Side-chain swaps in an antibody against a Halocatena HEPN domain protein

The target is a HEPN domain-containing protein from Halocatena, possibly a single domain of it: MDVCMPDSPSPPDPVIELELAYDALNEADVLRKQGGDRGAISRLYYACFHAAQAVLYDRGFDPQTHGTAIRWFGQEVVVPGDASEAAGSFFNEMYDLRTEADYKPPPTANVEALYVRTEVFIDDMAALLGADADTGEE

The starting antibody Fv (heavy chain H: and light chain L:, each numbered sequentially; target residues take no prefix): VH: EVQLVESGGGLVQPGGSLRLSCAASGFTSTIYFMTWVRQAPGKGLEWVSVIYFNGRTHYADSVKGRFTISRHNSKNTLFLQMNSLRAEDTAVYYCARTDIRKGRTVWGQGTTVTVSS VL: DIQMTQSPSSLSASVGDRVTITCRASQSIYTLLNWYQQKPGKAPKLLIFAATRLQTGAPSRFSGSGSGTDFTLTISSLQPEDFATYYCQQTDSLSPRTFGQGTKLEIK

This is the structural model for those sequences.
């Protein structure tokens, strides 16, 4: 259950992961507007997961489980100060909320607020990838 | 208002080279990719190449090793350097820019490349 | 590579008709599909992105539906300016981002 998706569409590529993050965010927006809060929370978690994984891939890490992805994000992105402690806590919060949404009565979480916070999280990860954009282009 | 304008097309002999340009204006997104798509006379759309905001690139197999996509960030200009041109490269070449956050794509008007003796 | 198959390859319809064009992917692409309109001699225009989302400025008579492998573009009431060729494109893979072969819509 904690194993990452084995059929990722391509090799570990930061920009593919970032696209997958925004696609999951947009899918969550559709689901929440249709009243599908449990589905929306699940997609918001995967949006965070893909965004974090994009940064980890860019840094040469390829986590094999969701737990490893969360721990390595903490170790390799939050501890160095590249992402805030609040970002690390949010990623973990979304993992917990996804677990609740899959197996328990719908959470009382404010899905609209979670959507906005997820968008900020992904934008912050995209900014970390953009810091390496100058790779010899002129 | 957003705009893409391609230029640099023309007539070239097989084995020749040509450089296409695409000038972008009015865009505010910083999380994007830009694409070259071509359309041979009477045919459908064919994806050619992409460059992301972080400089990563990908190419269709049919153009790998012959074409190079690049950009000049300070001028908001996309380029396609086309070498070793073949008759099958004859097409209208479009540039397109996609806002990754929303998946929305804006197209230029195209520039025509003719590879003929 | 992900193959995109459009149906029909051409059709004729009258002003006011409801028109449906379909696109099938050779594997699941979730909602990662765009629809484009191209008029003769003109650049393609984005109509629908993420399978269902109407591009700003596109007429509301256009709608998209589907996820996974089967997708549909619908024109609720055909207008004379809708004479064009329509393309779907998968956006799930970086290379290639495959287009369908196109559907030519002719107005009677």
């Amino acid at each position: 259950m904690d194993v990452c998706m084995p059929d990722s569409p391509s090799p570990p590529d930061p920009v593919i992961e970032l696209e997958l993050a925004y696609d999951a965010l947009n899918e969550a927006d559709v689901l929440r507007k249709q009243g599908g809060d449990r589905g929306a929370i699940s997609r918001l978690y995967y949006a965070c997961f893909h965004a974090a994984q994009a940064v980890l891939y860019d840094r040469g890490f390829d986590p094999q489980t969701h737990g490893t992805a969360i721990r390595w994000f903490g170790q390799e992105v939050v501890v160095p100060g590249d992402a805030s402690e609040a970002a690390g806590s949010f990623f973990n919060e979304m993992y917990d909320l996804r677990t609740e949404a899959d197996y328990k009565p719908p959470p009382t979480a404010n899905v609209e607020a979670l959507y906005v916070r997820t968008e900020v999280f992904i934008d912050d990860m995209a900014a970390l990838l953009g810091a390496d954009a100058d790779t010899g282009e002129e | 208002e957003v705009q893409l304008v391609e230029s640099g097309g023309g007539l070239v002999q097989p084995g020749g080279s040509l450089r296409l340009s695409c000038a972008a204006s009015g865009f505010t997104s910083t999380i994007y990719f830009m694409t070259w798509v071509r359309q041979a006379p009477g045919k459908g759309l064919e994806w050619v190449s992409v460059i992301y905001f972080n400089g990563r690139t990908h190419y269709a197999d049919s153009v790998k090793g012959r074409f190079t996509i690049s950009r000049h960030n300070s001028k908001n200009t996309l380029f396609l350097q086309m070498n070793s041109l073949r008759a099958e490269d004859t097409a209208v070449y479009y540039c397109a820019r996609t806002d990754i956050r929303k998946g929305r794509t804006v197209w230029g008007q195209g520039t025509t490349v003719t590879v003929s003796s | 590579d992900i193959q995109m198959t459009q149906s029909p390859s051409s059709l004729s319809a009258s002003v006011g008709d409801r028109v449906t064009i379909t696109c099938r992917a050779s594997q699941s692409i979730y909602t990662l599909l765009n629809w484009y309109q191209q008029k003769p001699g003109k650049a393609p225009k984005l109509l629908i992105f993420a399978a269902t989302r109407l591009q700003t400025g596109a007429p509301s008579r256009f709608s998209g539906s589907g996820s996974g492998t089967d997708f549909t573009l619908t024109i609720s009431s055909l207008q004379p300016e809708d004479f064009a060729t329509y393309y779907c494109q998968q956006t799930d893979s970086l290379s290639p981002r495959t287009f369908g072969q196109g559907t030519k819509l002719e107005i009677k």

Every structure and change in binding described here is predicted, and none is measured.

Variant 1. Carrying H:Asn54Met, the binder is predicted to attach to the target far less firmly than the template, meaning the best design so far, which here is the starting Fv. H:Asn54, in CDR-H2, only brushes target Val15 and Leu129, yet with methionine there the complex has no reliable placement. Such light contacts do not explain so large a loss. Possibly the loop needs a short polar residue, since asparagine suits tight turns. The swap is dropped.

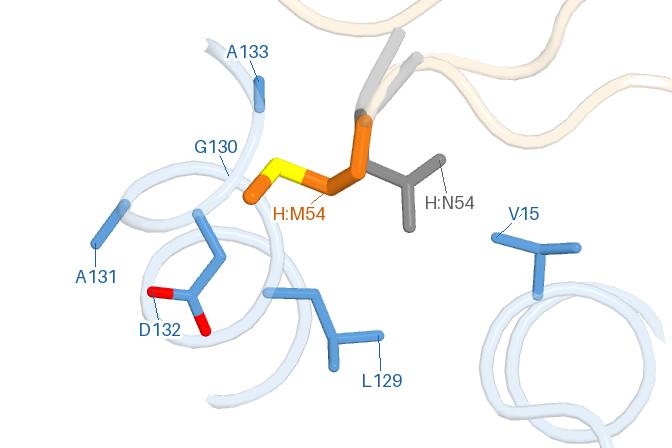
H:Asn54Met is laid onto the template's pose near target Val15, Leu129 and Gly130, with the old side chain gray, the new one orange and target residues blue. Each close-up shows one of several predicted models, with close polar atoms joined by dashes; a bond that most other predictions lack is treated as absent in the text.

Variant 2. Here's my read on H:Tyr52His with L:Leu32Phe and L:Arg53Gly: probably a large loss in predicted affinity. In the template, H:Tyr52 rests on target Val15 and hydrogen-bonds to Glu19, L:Leu32 lies against Leu20 and Asp23, and L:Arg53 touches and hydrogen-bonds to Asn26. The variant has no dependable binding mode. Histidine has less reach than tyrosine, phenylalanine needs more room than leucine, and glycine has no side chain to offer. Any of these could be responsible, and none is kept.

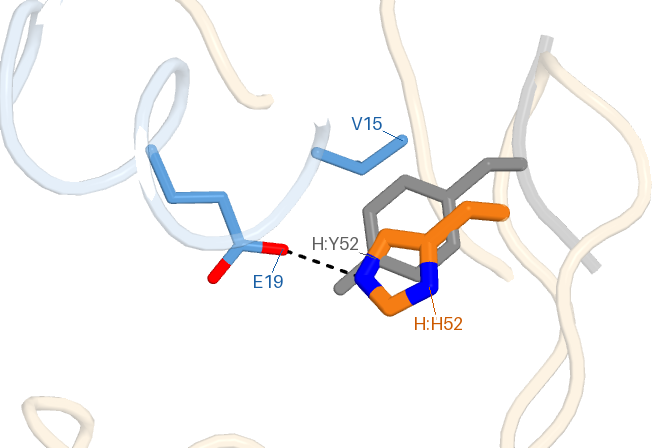
H:Tyr52His is shown with target Val15 and Glu19.

Variant 3. Under the variant combining H:Phe33Ile, H:Tyr52Ser and L:Arg97Phe, interaction with the target is predicted to be strongly disfavoured. All three original residues meet target Glu19: H:Phe33 grazes it, H:Tyr52 hydrogen-bonds to it, and L:Arg97 forms a salt bridge with it. No convincing complex emerges after the swaps. Serine is probably too short to replace tyrosine and phenylalanine has no charge, so the carboxylate may be left without partners, although the blame cannot be divided. The template stands.

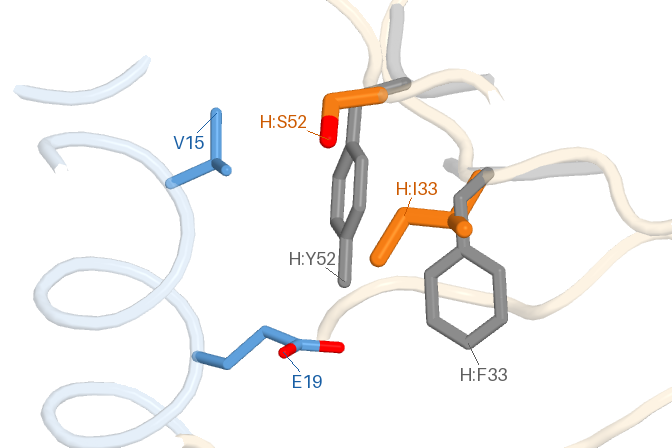
H:Tyr52Ser and H:Phe33Ile are laid onto the template's pose beside target Val15 and Glu19.

Variant 4. Should H:Phe33Trp and H:Arg101Pro be adopted, the target is expected to be held much more weakly. H:Arg101, in CDR-H3, lies against target Tyr22 and forms salt bridges with Glu119 and Asp123, while H:Phe33 only skims Glu19. The variant's position on the target is uncertain. Proline removes the positive charge and restricts the loop backbone, which makes it a natural suspect, but the larger tryptophan might also crowd its neighbours. Both swaps are discarded.

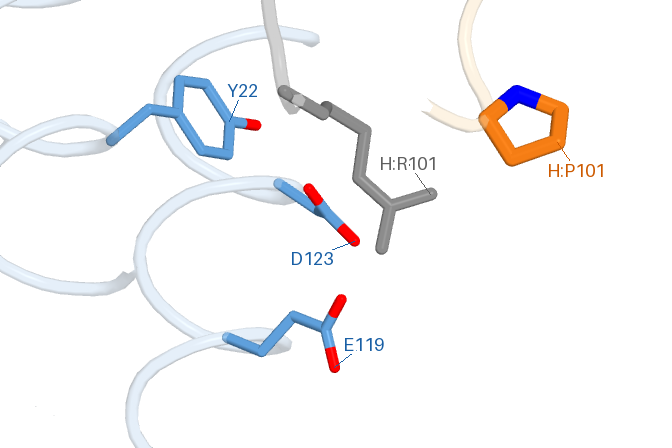
H:Arg101Pro is laid onto the template's pose with target Tyr22, Glu119 and Asp123.

Variant 5. Carrying L:Arg97Leu, the binder is predicted to attach far less firmly. The salt bridge from this CDR-L3 arginine to target Glu19 is impossible with leucine, and the complex no longer settles into a trustworthy arrangement. This swap stands alone, so it shows what variant 3 could only suggest: the position matters in its own right. The likely reason is that covering a carboxylate with a hydrophobic group strips away water without supplying a counter-charge. L:Arg97 stays.

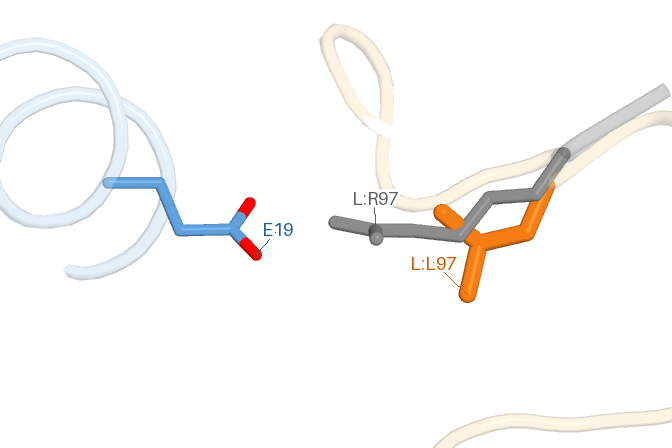
L:Arg97Leu is laid onto the template's pose next to target Glu19.

Variant 6. Here's my read on H:Tyr52Trp with H:Ile100Leu and L:Asp92Trp: probably a gain in predicted affinity. H:Trp52 keeps the contact with target Val15 but gives up tyrosine's hydrogen bond to Glu19. H:Leu100 sits against Leu18 and Glu19, where isoleucine met Glu19 and Tyr22. L:Asp92 had no stable contact, whereas L:Trp92 reaches Pro9 and Pro12. The binder also shifts, separating H:Arg56 from Pro14 and breaking the hydrogen bond from H:His58 to Asp13. Added hydrophobic contact, or one less negative charge facing an acidic target, may outweigh those losses. No single swap can claim the credit, and all three enter the new template.

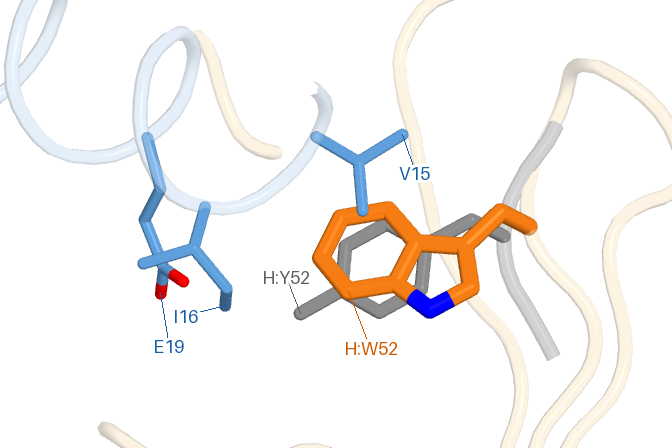
H:Tyr52Trp is shown with target Val15, Ile16 and Glu19.

Variant 7. Under the variant pairing H:Phe53Gln with L:Trp92Ser, interaction with the target is predicted to be favoured. H:Phe53 leaned on target Leu18 in a helix, while glutamine lies against Ala131 in the loop near the C-terminus. L:Ser92 abandons the packing on the prolines and only brushes Pro9 and Ile16. As the binder repositions, H:Trp52 takes up contact with Leu18 and L:Arg53 gains contact with Glu27. Giving up bulky rings may let the rest of the surface seat better. Both swaps are carried into the template.

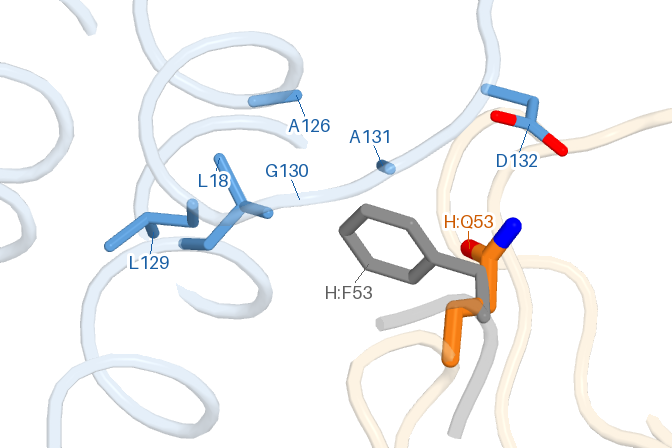
H:Phe53Gln is shown among target Leu18, Leu129, Gly130 and Ala131.

Variant 8. Should L:Leu94Ala be adopted, the target is expected to be held much more weakly. L:Leu94, in CDR-L3, nestles against target Val15 and Ile16, and with alanine no credible binding mode is found. A methyl group probably cannot cover this hydrophobic patch as the branched leucine does. Leucine is retained.

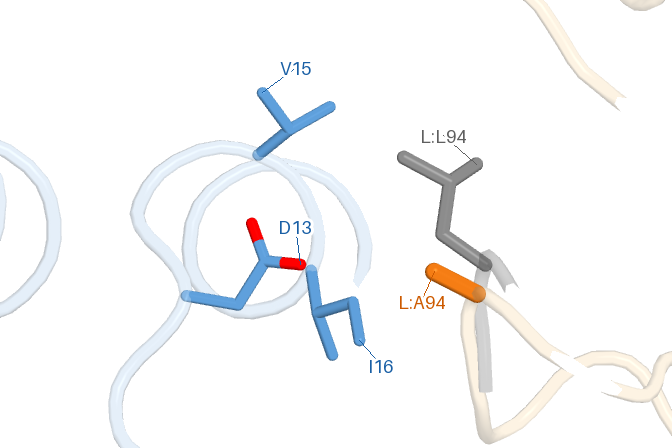
L:Leu94Ala is shown with target Asp13, Val15 and Ile16.

Variant 9. Carrying H:Asn54Met, H:His58Tyr and L:Ser92Trp, the binder is predicted to attach far less firmly. In this template H:Asn54 hydrogen-bonds to the backbone of target Leu129, and methionine merely packs against that residue. H:Tyr58 gains a hydrogen bond to Asp13 where histidine had no lasting contact, and L:Trp92 covers Pro11 and Pro12 where serine hardly touched the target. New contacts evidently do not guarantee a better design. Methionine is a plausible culprit given variant 1, but this combination cannot prove it. The template is unchanged.

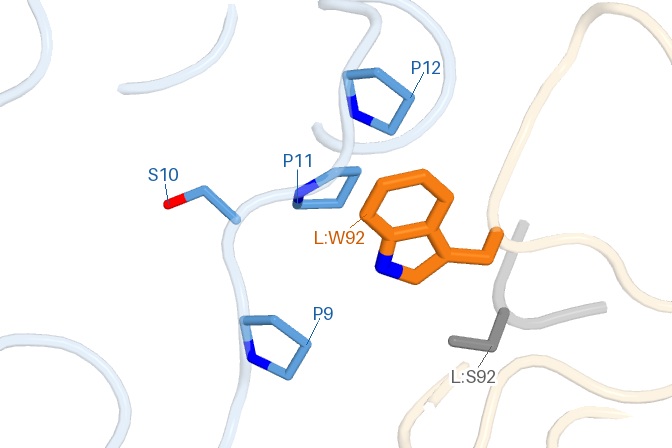
L:Ser92Trp is shown beside target Pro9, Ser10, Pro11 and Pro12.

Variant 10. Here's my read on H:Gln53Phe: probably a loss in predicted affinity. The restored ring trades glutamine's contact with target Ala131 for packing on Leu18, Leu129 and Gly130. That looks attractive locally, but H:Trp52 loses Leu18 and L:Arg53 loses Glu27, both gained in variant 7. The neighbouring aromatic residues may compete for Leu18. This reversal isolates the heavy-chain swap from variant 7 and shows that glutamine is preferred in this setting, so it stays.

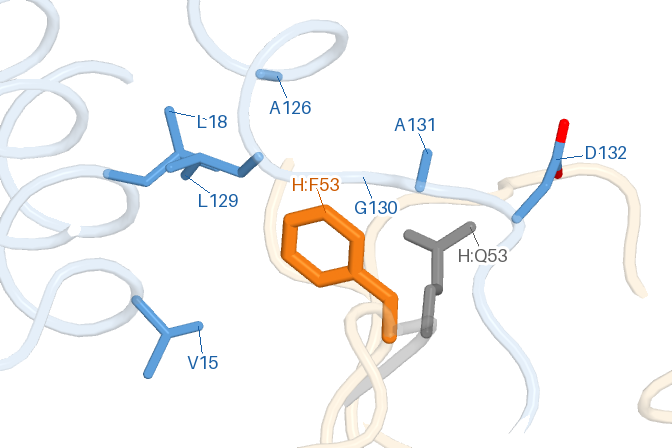
H:Gln53Phe is shown with target Leu18, Leu129, Gly130 and Ala131.

Variant 11. Under the variant joining H:His58Tyr and L:Leu94Ala, interaction with the target is predicted to be disfavoured. H:Tyr58 only grazes target Asp13, and L:Ala94 makes faint contact with Asp13, Val15 and Ile16 in place of leucine's packing on the latter two. The binder moves, H:Trp52 leaves Leu18, and framework residue H:Arg19 picks up a salt bridge with Glu137. The loss is milder than with alanine alone, so tyrosine may compensate in part, but the hydrophobic patch still appears poorly covered. The pair is set aside.

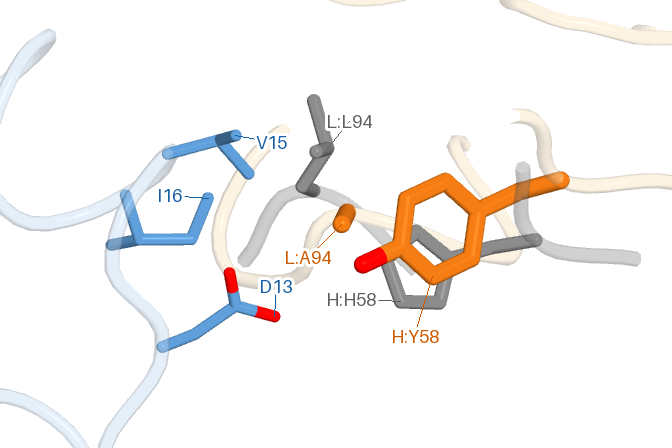
L:Leu94Ala and H:His58Tyr are shown with target Asp13, Val15 and Ile16.

Variant 12. Should H:His58Tyr be adopted by itself, the target is expected to be held more tightly. H:His58 has no steady partner in the template, whereas tyrosine hydrogen-bonds to target Asp13. Its longer reach probably restores the link that histidine lost in variant 6. The losses in variants 9 and 11 therefore seem to come from the accompanying swaps, which shows how a combination can hide a useful change. H:Tyr58 joins the template.

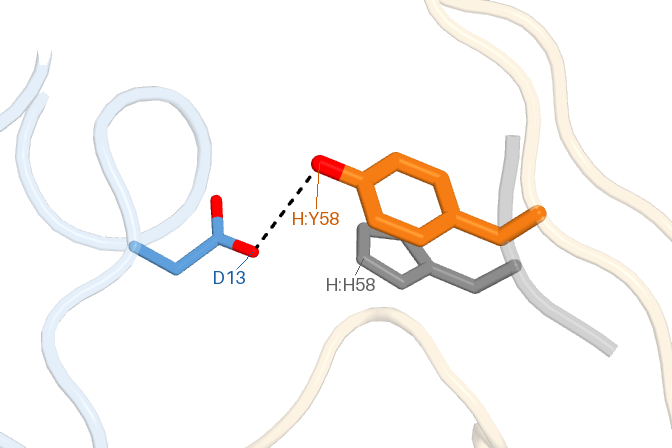
H:His58Tyr is shown with target Asp13.

Variant 13. Carrying H:Phe27Tyr, the binder is predicted to attach far less firmly. Neither ring makes a stable contact with the target, but the binder shifts and nearby H:Thr30 loses its packing on target Asp132. This CDR-H1 phenylalanine commonly tucks into the antibody and supports the loop, so an added hydroxyl might disturb its shape. The contacts alone do not account for the size of the loss. Phenylalanine remains.

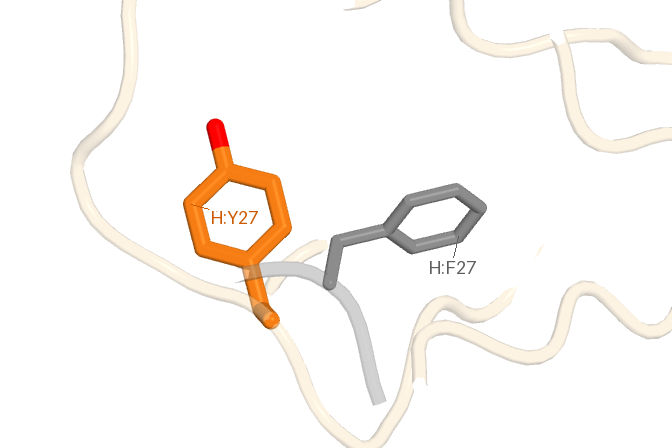
H:Phe27Tyr is shown with no target residue close enough to be drawn.

Variant 14. Here's my read on H:Met34Asp with H:Asn54Met: probably a large loss in predicted affinity. Position H:34 does not engage the target with either residue. It usually points into the antibody core, where a charge is costly. H:Asn54 hydrogen-bonds to the backbone of target Leu129 and rests on Gly130, and methionine keeps neither contact. Either swap could do the damage, though every variant with H:Met54 has fared badly. Neither is taken forward.

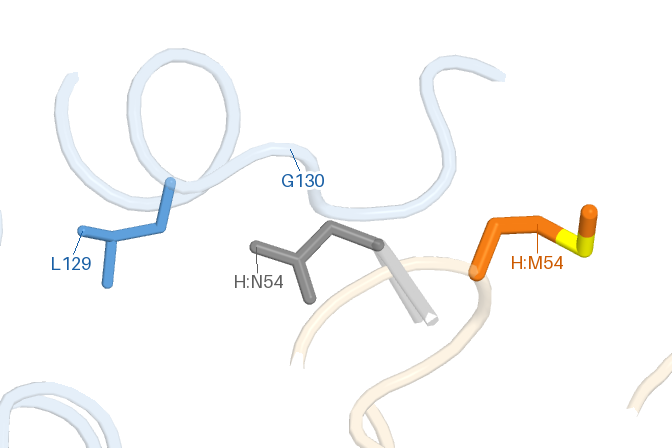
H:Asn54Met is shown with target Leu129 and Gly130.

Variant 15. Under the variant combining H:Trp52Ile and H:Arg101His, interaction with the target is predicted to be strongly disfavoured. In the template, H:Trp52 spans target Val15, Leu18 and Ala131 and hydrogen-bonds to the Leu129 backbone. H:Arg101 lies on Tyr22, hydrogen-bonds to Asn26 through its own backbone, and pairs with Glu119 and Asp123. The variant yields no reliable complex. Isoleucine lacks the indole's breadth and hydrogen-bond donor, and histidine is shorter than arginine and mostly uncharged, so both could contribute. The template is kept.

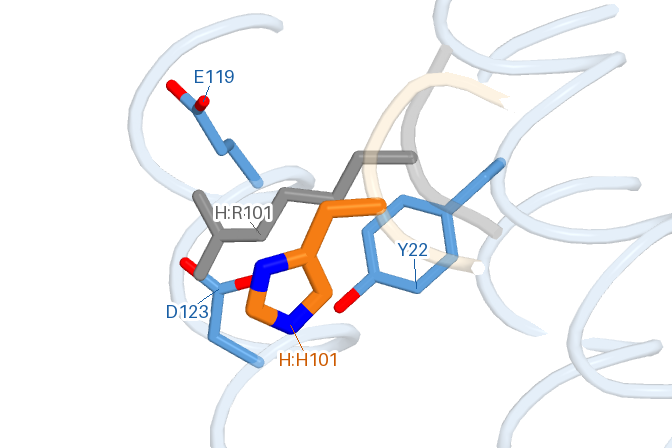
H:Arg101His is shown with target Tyr22, Glu119 and Asp123.

The best design overall is variant 12, which differs from the start by H:Tyr52Trp, H:Phe53Gln, H:His58Tyr, H:Ile100Leu and L:Asp92Ser. It is predicted to bind far better than the starting Fv, with moderate confidence in the modelled interface.

Its sequence is: VH: EVQLVESGGGLVQPGGSLRLSCAASGFTSTIYFMTWVRQAPGKGLEWVSVIWQNGRTYYADSVKGRFTISRHNSKNTLFLQMNSLRAEDTAVYYCARTDLRKGRTVWGQGTTVTVSS VL: DIQMTQSPSSLSASVGDRVTITCRASQSIYTLLNWYQQKPGKAPKLLIFAATRLQTGAPSRFSGSGSGTDFTLTISSLQPEDFATYYCQQTSSLSPRTFGQGTKLEIK

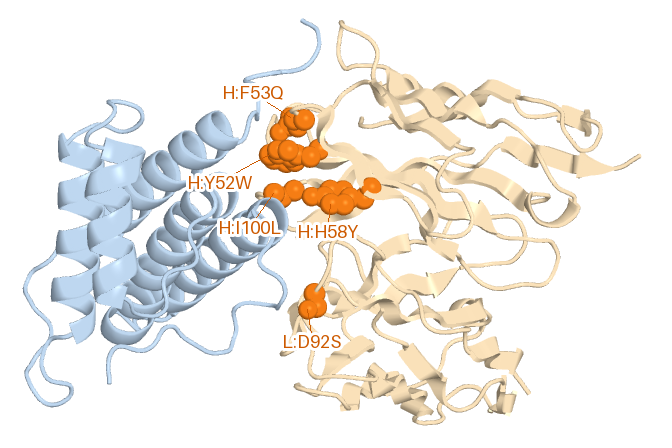
The whole final complex is shown with the target pale blue, the binder pale orange and the side chains that differ from the start as orange spheres.

For this target, the predictions favour hydrophobic cover for the helix running from Val15 to Tyr22, combined with positive partners for its acidic residues and others nearby. L:Leu94 covers Val15 and Ile16, H:Trp52 covers Val15 and Leu18, and H:Leu100 meets Leu18, Glu19 and Tyr22. L:Arg97 pairs with Glu19, and H:Arg101 with Glu119 and Asp123. Single swaps support leucine at L:94 and arginine at L:97, whereas the evidence for H:52, H:100 and H:101 comes only from combinations and modelled contacts.

Around that centre, the predictions favour polar side chains of suitable length: tyrosine at H:58 to reach target Asp13, glutamine at H:53 beside Ala131, and asparagine at H:54 for the Leu129 backbone. They argue against shrinking L:Leu94, making L:97 hydrophobic, putting methionine at H:54 or placing phenylalanine next to H:Trp52. They also favour leaving H:Phe27 and, less certainly, H:Met34 alone, since residues that make no steady contact with the target may still hold the binding loops in shape.